# A minibinder against the ribosomal silencing factor RsfS

The binder covers a face of RsfS, from Clostridiaceae, where exposed strands lie between a protruding loop and short helices bearing aromatic side chains. It is a 93-residue minibinder that meets this surface with two helices and their connecting loop. Every structure and binding effect described here is computed, not measured.

Target sequence: MINNTMETVKIIIKAIDEKKGLDIRILDINNVSNIADFFIIAHGKSTRQVKAIADEIEKSLKEKAVLLGHKEGYRDGKWILLDYIDVVVHVFTEDERAFYGVERVWKDAKDICLDNF

Starting binder: MMSEEKEKELKELPKEFFELLVELIKLGKEKGIKREDLRYLIRFESMLPDISDPEELIEALKKLKEIALEEFKEIVNKKANEIIKKAEEIIEQ

The two are predicted to dock like this:
């Protein structure tokens, strides 16, 4: 069992990489919202890949007894949200990521460098 | 029977809804609202790409109006009603 938020983030990043997820961003949002500590944002090239990324994340965290609070958007796979309470994962198709401009709306959050993992 | 132009208009409305949700999520920190009380806003976000017609959009916006925290009521009633009105105009076209 893992017992800290950063270990959860590390496992999620590894799972995204395992399924060839693209443009991984880690945002520390504590300065802009109470809703979580981190958002993790990535995309896949297709809805099938987006679903595969989400499945791998869920599998990897379940193996460490980290329980999913809520999952949304899985059916169509355009934008899947995995809510782990202190960490929220957003997996998009590339087109949906660009359309909603998630980086722009969260530009005041702290971008965490992947090199720290 | 949606024209290409109507589909573009319909797609822009979920983006307006998204921007409202982000505004509320940020306002929650200013208002000191607890993490567990903000979770409902996250659930609306990822539903947006799956909205395929203006009736689904209106239903989602009405749900937000119904469940919105008191601290959010004024802004939600104003901005959600603006988006609902635009969606109703698409139905009328």
């Amino acid at each position: 069992m893992i017992n800290n938020t950063m270990e959860t983030v590390k496992i999620i990043i590894k799972a995204i990489d395992e399924k060839k997820g693209l443009d991984i961003r880690i945002l520390d949002i504590n300065n802009v919202s109470n809703i979580a500590d981190f958002f993790i944002i990535a995309h896949g090239k297709s809805t099938r890949q987006v679903k595969a990324i989400a499945d791998e994340i869920e599998k990897s965290l379940k193996e460490k007894a980290v329980l999913l609070g809520h999952k949304e958007g899985y059916r169509d796979g355009k934008w899947i949200l995995l809510d782990y309470i202190d960490v929220v994962v957003h997996v998009f198709t590339e087109d949906e990521r660009a359309f909603y401009g998630v980086e722009r709306v969260w530009k005041d959050a702290k971008d965490i460098c992947l090199d720290n993992f | 029977m949606m024209s290409e132009e109507k589909e573009k208009e319909l797609k822009e409305l979920p983006k307006e809804f998204f921007e409202l949700l982000v505004e509320l999520i940020k306002l929650g920190k200013e208002k000191g609202i607890k993490r567990e009380d903000l979770r409902y806003l996250i659930r609306f976000e990822s539903m947006l790409p799956d909205i395929s017609d203006p009736e689904e959009l209106i239903e989602a916006l009405k749900k937000l109006k119904e469940i919105a925290l008191e601290e959010f009521k004024e802004i939600v009633n104003k901005k959600a009603n603006e988006i609902i009105k635009k969606a109703e105009e698409i139905i009328e076209q």

Mutations are always in the binder. Each mutant is made from, and compared with, the template, meaning the best design so far.

## F18L/G28K

With F18L/G28K in place, predicted binding is far weaker than for the template. In helix 1, F18 lies against target W79, Y100 and V105, while G28 grazes target N34. The mutant has no reliable modelled pose, so the loss of the ring cannot be separated from the arrival of a long, charged lysine.

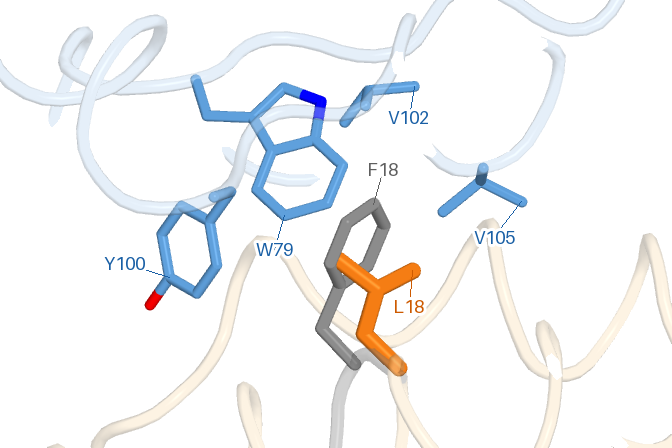
F18L beside target W79, Y100 and V105, with the old side chain gray, the new one orange and target residues blue. Each close-up shows one of several predicted models, with close polar atoms joined by dashes; the discussion ignores those that don't recur across predictions.

## F18I/G32Q

Carrying F18I/G32Q, the binder is expected to attach less firmly. I18 keeps only target W79, and the salt bridge from binder E19 to target R104 disappears. Q32, in the loop, brushes target N34 just as glycine did. Isoleucine probably fills this aromatic patch less well, though losing a flexible loop glycine may also matter.

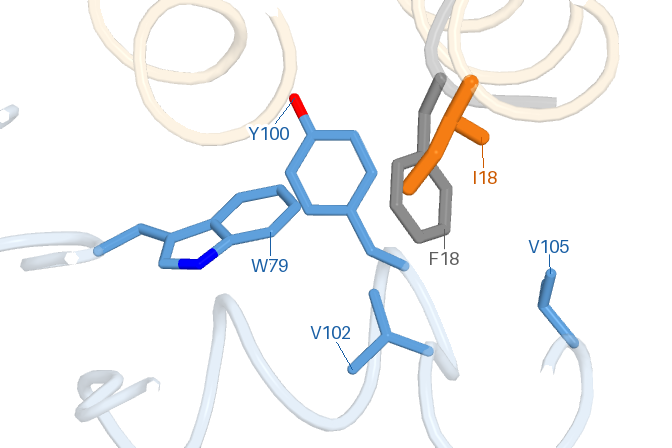
F18I with target W79, Y100 and V105.

## L38P/I42A

In the L38P/I42A mutant, the computed association is much weaker. Both positions are in helix 2, where L38 covers target N34 and I35, and I42 sits on target I35, L81 and V88. No dependable pose emerges. Proline probably disturbs the helix, and alanine is likely too short for that hydrophobic patch.

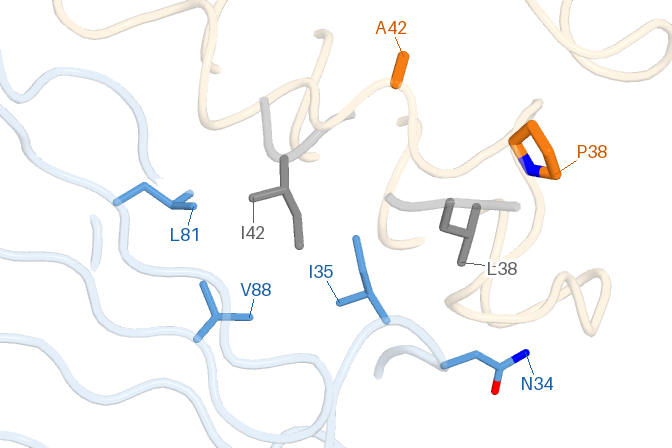
L38P/I42A laid onto the template's pose, with target N34, I35, L81 and V88.

## V22L/D50E

With V22L/D50E, predicted binding falls far below the template's. L22 still touches target V105 and W106. E50 adds a hydrogen bond to the backbone of target D76 but remains near its like charge. Binder F18 loses target V105 and the E19 salt bridge breaks, suggesting that the larger leucine may displace helix 1.

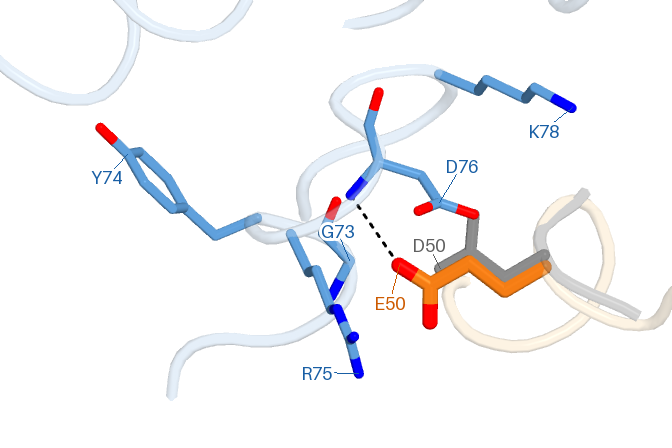
D50E beside target D76 and K78.

## K11R/G28A

Carrying K11R/G28A, the binder is predicted to hold more firmly, and this mutant becomes the template. K11 scarcely reached target F99, whereas R11 rests against it, a natural arrangement for a flat guanidinium group and an aromatic ring. A28 still only skims target N34, but binder K29 gains a backbone hydrogen bond to that residue. Alanine may steady the helix, and either mutation could account for the gain.

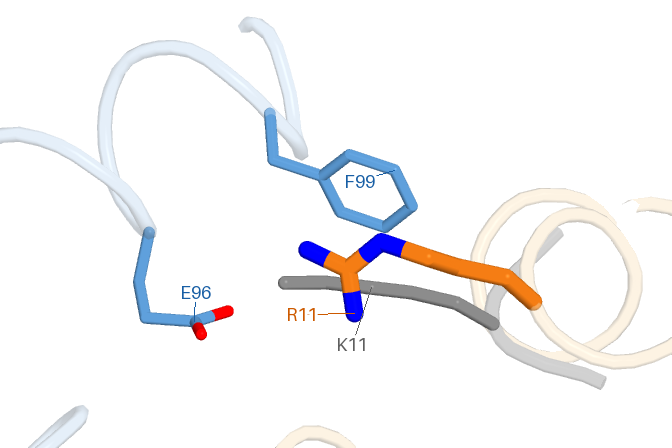
K11R with target E96 and F99.

## L38Y/L48P

In the L38Y/L48P mutant, modelled binding is much weaker. Y38 adds hydrogen bonds along target S33 to I35, and P48 keeps leucine's contact with target Y100. However, binder I25, K29 and I33 lose their backbone hydrogen bonds to target S33 and N34. The tyrosine may wedge that loop away, while proline may distort helix 2.

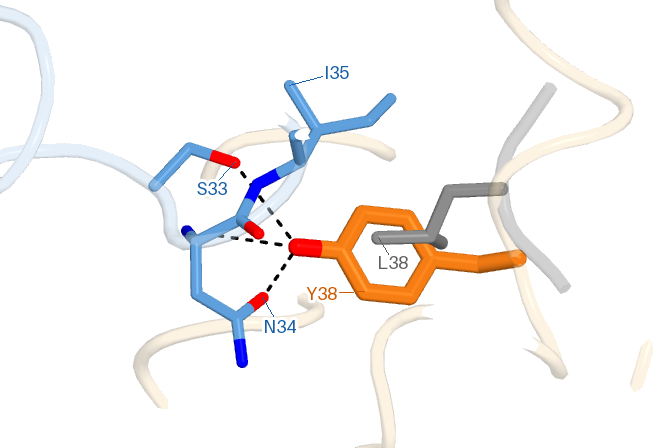
L38Y against target S33, N34 and I35.

## L48A/P49Y

With L48A/P49Y in place, predicted binding is far weaker. A48 all but loses target Y100. Y49 touches the same target residues as proline, K78, W79, E96 and Y100, but lacks its backbone hydrogen bond to K78. Binder S46 and D50 also lose contacts, so this end of helix 2 seems to seat less well.

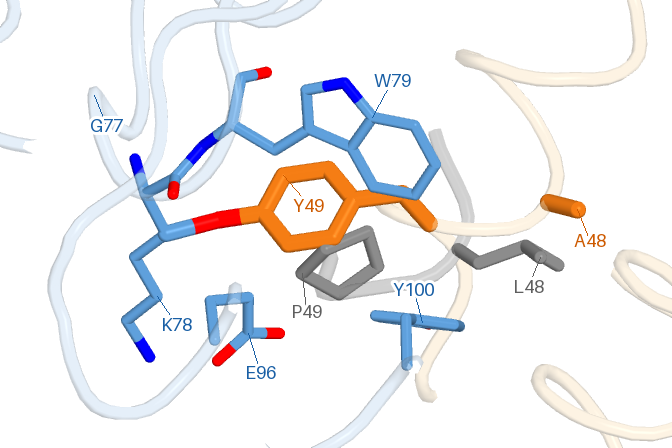
L48A/P49Y with target K78, W79, E96 and Y100.

## I25Y/R39V

Carrying I25Y/R39V, the binder is expected to attach much less firmly. Y25 preserves isoleucine's contacts with target S33, I35 and W106. V39 touches target H70 but gives up arginine's salt bridge to target D83 and its hydrogen bonds to the backbone of I35 and I85. That polar network is the obvious loss, although the bulkier tyrosine may contribute.

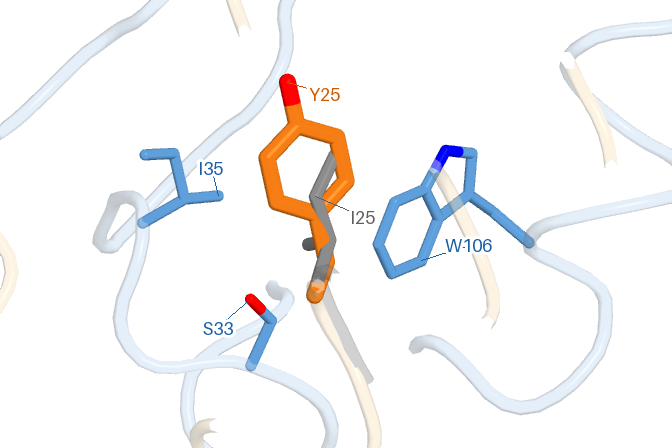
I25Y with target S33, I35 and W106.

## R43Q/E45L

In the R43Q/E45L mutant, predicted binding is about as strong as in the template, which is kept. Q43 stays against target H70 and adds a hydrogen bond to it, while L45 takes over glutamate's contact with target W79. Neither original charge formed a salt bridge with the target, which may be why the pair is replaceable.

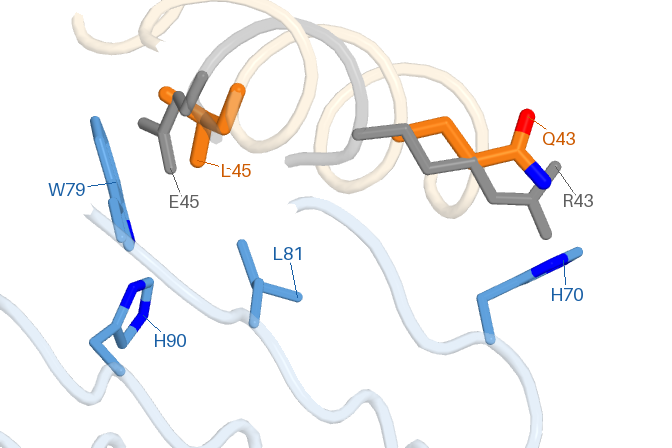
R43Q/E45L with target H70, W79 and L81.

## K29S/S46H

With K29S/S46H, computed binding is far weaker. K29 runs along the target loop from N30 to N34, with hydrogen bonds at both ends, whereas serine touches only S33. In helix 2, H46 gains a hydrogen bond to target E72 but leaves W79. One new bond apparently cannot repay so much lost surface.

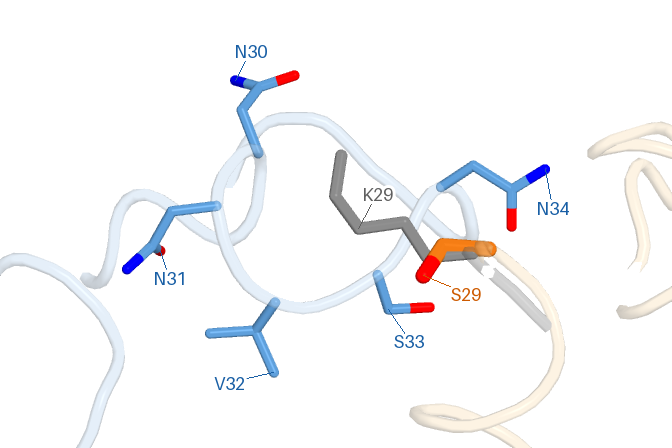
K29S beside the target loop from N30 to N34.

## F18L/I33W

Carrying F18L/I33W, the binder is predicted to grip less firmly. L18 keeps target W79 and Y100 but loses V105. W33 retains the loop's backbone hydrogen bond to target N34, with no new contact from its ring. Binder K26 gains a salt bridge to target D108, while R35 loses a hydrogen bond to target A36. These exchanges do not identify which mutation is responsible.

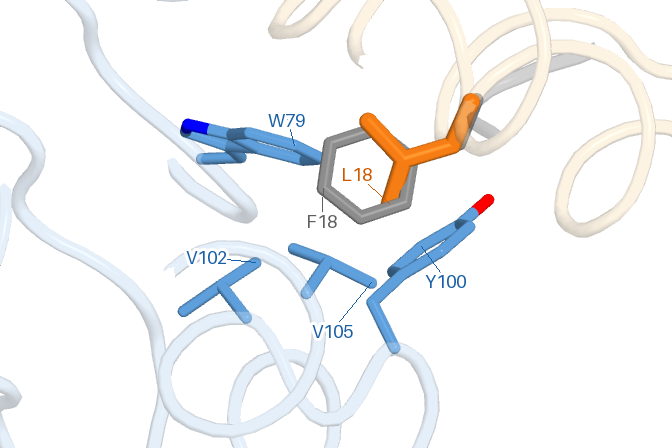
F18L with target W79, Y100 and V105.

## K34Y/E45F

In the K34Y/E45F mutant, modelled binding is weaker. The binder's loop residue K34 had no stable partner, and tyrosine only grazes target N34. F45 extends beyond target W79 to L81 and H90, but binder K29 loses its hydrogen bond to target N34, and I42 loses contact with target D83. The added bulk may shift the binder slightly.

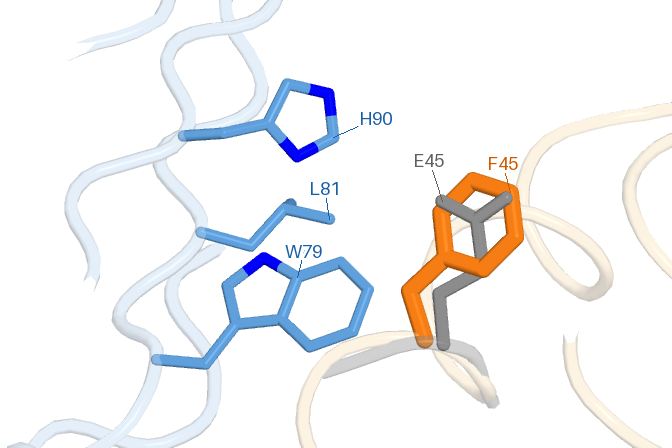
E45F with target W79, L81 and H90.

## K34E/D50E

With K34E/D50E in place, predicted binding is about the same, and the template stays. E34 makes no lasting target contact. E50 still touches target D76 and now also approaches the like charge of E72. Since D50E is tolerated here, V22L becomes the likelier cause of the earlier V22L/D50E loss.

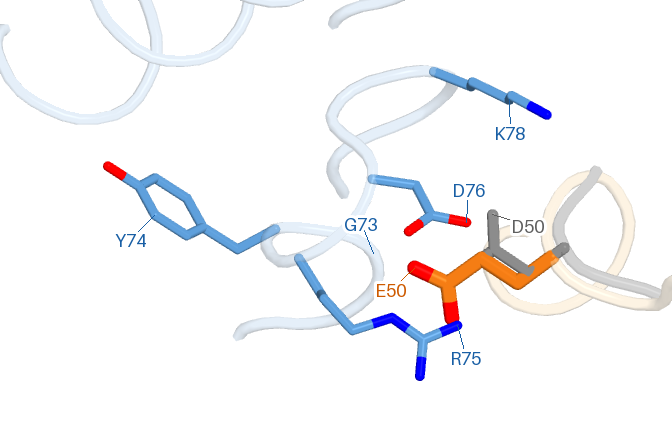
D50E near target D76 and K78.

## I25Y/K26E

Carrying I25Y/K26E, the binder is expected to attach less firmly. Y25 again keeps isoleucine's contacts. E26 still touches target V32, but loses lysine's contact with W106 and its hydrogen bond to the backbone of V105. Glutamate cannot donate to a carbonyl, which plausibly explains the drop, but I25Y appears in both weakened mutants and remains suspect.

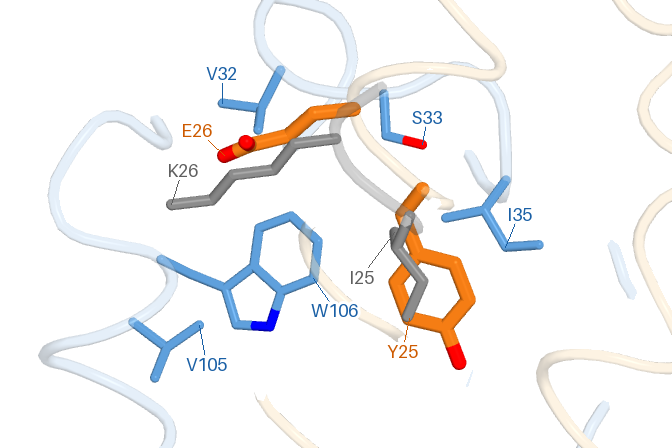
I25Y/K26E with target V32, I35, V105 and W106.

## R43Y/E45S

In the R43Y/E45S mutant, predicted binding is stronger, and it becomes the template. R43 touched only target H70, whereas Y43 spreads over H70, L81 and D83 and hydrogen-bonds to D83. A ring tipped with a hydroxyl suits this mix of hydrophobic and acidic surface. S45 keeps target W79, and binder S46 gains target L81. Tyrosine looks the likelier contributor, though it is not tested alone.

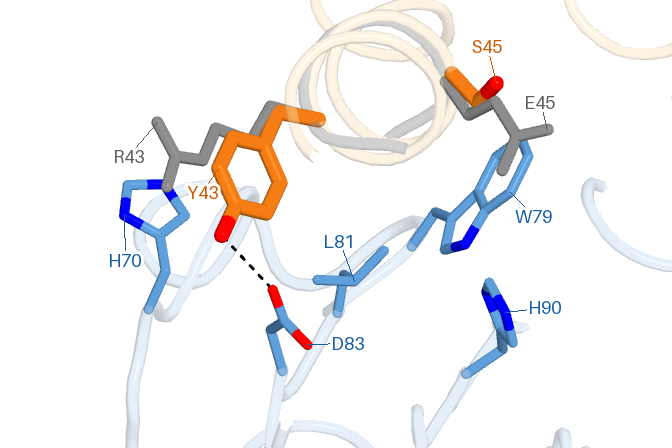
R43Y/E45S with target H70, W79, L81 and D83.

## F18L/I42L

With F18L/I42L, computed binding is about equal to the template's, so neither mutation is adopted. L18 again loses target V105, while binder P14 and K15 pick up target Y100. L42 keeps target I35 and V88 and trades L81 for F39, so the hydrophobic patch stays covered. Leucine can evidently be tolerated at 18, which casts suspicion on its earlier partners G28K and I33W, although the backgrounds differ.

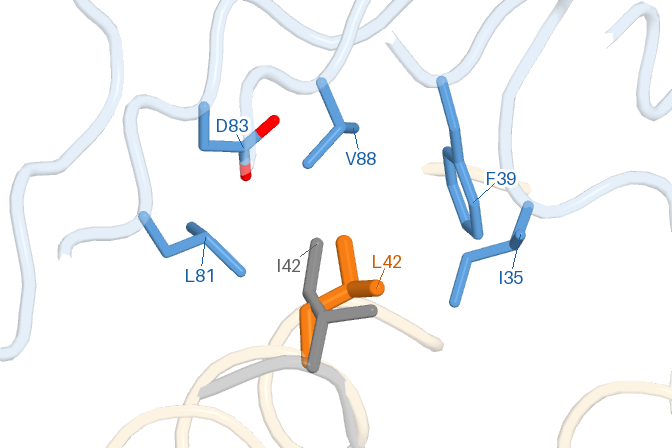
I42L with target I35, F39, L81 and V88.

## R35F/Y43F

Carrying R35F/Y43F, the binder is predicted to attach far less firmly, and no reliable pose is found. In the template, R35 forms salt bridges with target D37 and D86 and hydrogen bonds to the backbone of N34 and A36, while Y43 hydrogen-bonds to target D83. Phenylalanine can make none of these. The arginine is probably the greater loss, given its wider network.

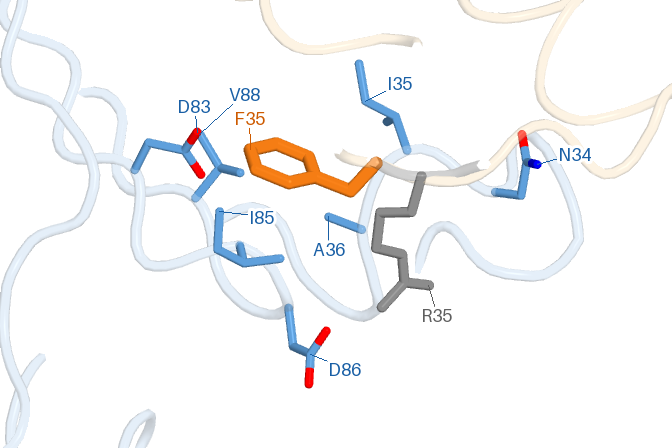
R35F laid onto the template's pose, with target N34, I35, A36 and D86.

## What RsfS asks of a binder

The best design carries K11R/G28A/R43Y/E45S and is predicted to bind far better than the starting one, with a confidently modelled interface.

Final binder: MMSEEKEKELRELPKEFFELLVELIKLAKEKGIKREDLRYLIYFSSMLPDISDPEELIEALKKLKEIALEEFKEIVNKKANEIIKKAEEIIEQ

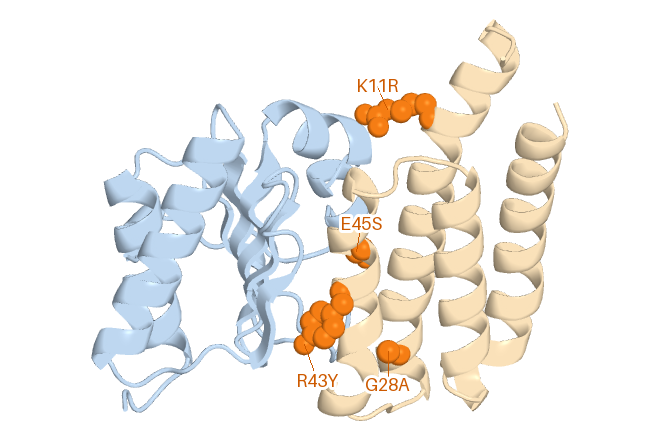
The final complex, with the target pale blue, the binder pale orange and side chains that differ from the start as orange spheres.

Because the mutations come in pairs, preferences at single positions are inferences. The predictions favor a hydrophobic center: phenylalanine or leucine at binder position 18 against target W79 and Y100, a compact valine at 22 against V105 and W106, and I25, L38 and isoleucine or leucine at 42 around target I35. L48 and P49 cover the edge near target Y100.

Around that center, they favor long basic side chains. Binder R35 and R39 meet target D37, D86 and D83, while K26 and K29 lie along the surface and reach the target's backbone. Y43 bridges hydrophobic and acidic surface, paired with a small serine at 45. R11 and A28 also help as a pair, although neither is a steady contact in the final model. Binder positions 34 and 50 accept glutamate.

The predictions disfavor shortening or neutralizing those basic residues, introducing proline into helix 2, and adding bulk at 22, 25, 28 or 38. Extra hydrogen bonds do not ensure better predicted binding, particularly when they come at the expense of the binder's hold on the target loop from N30 to I35.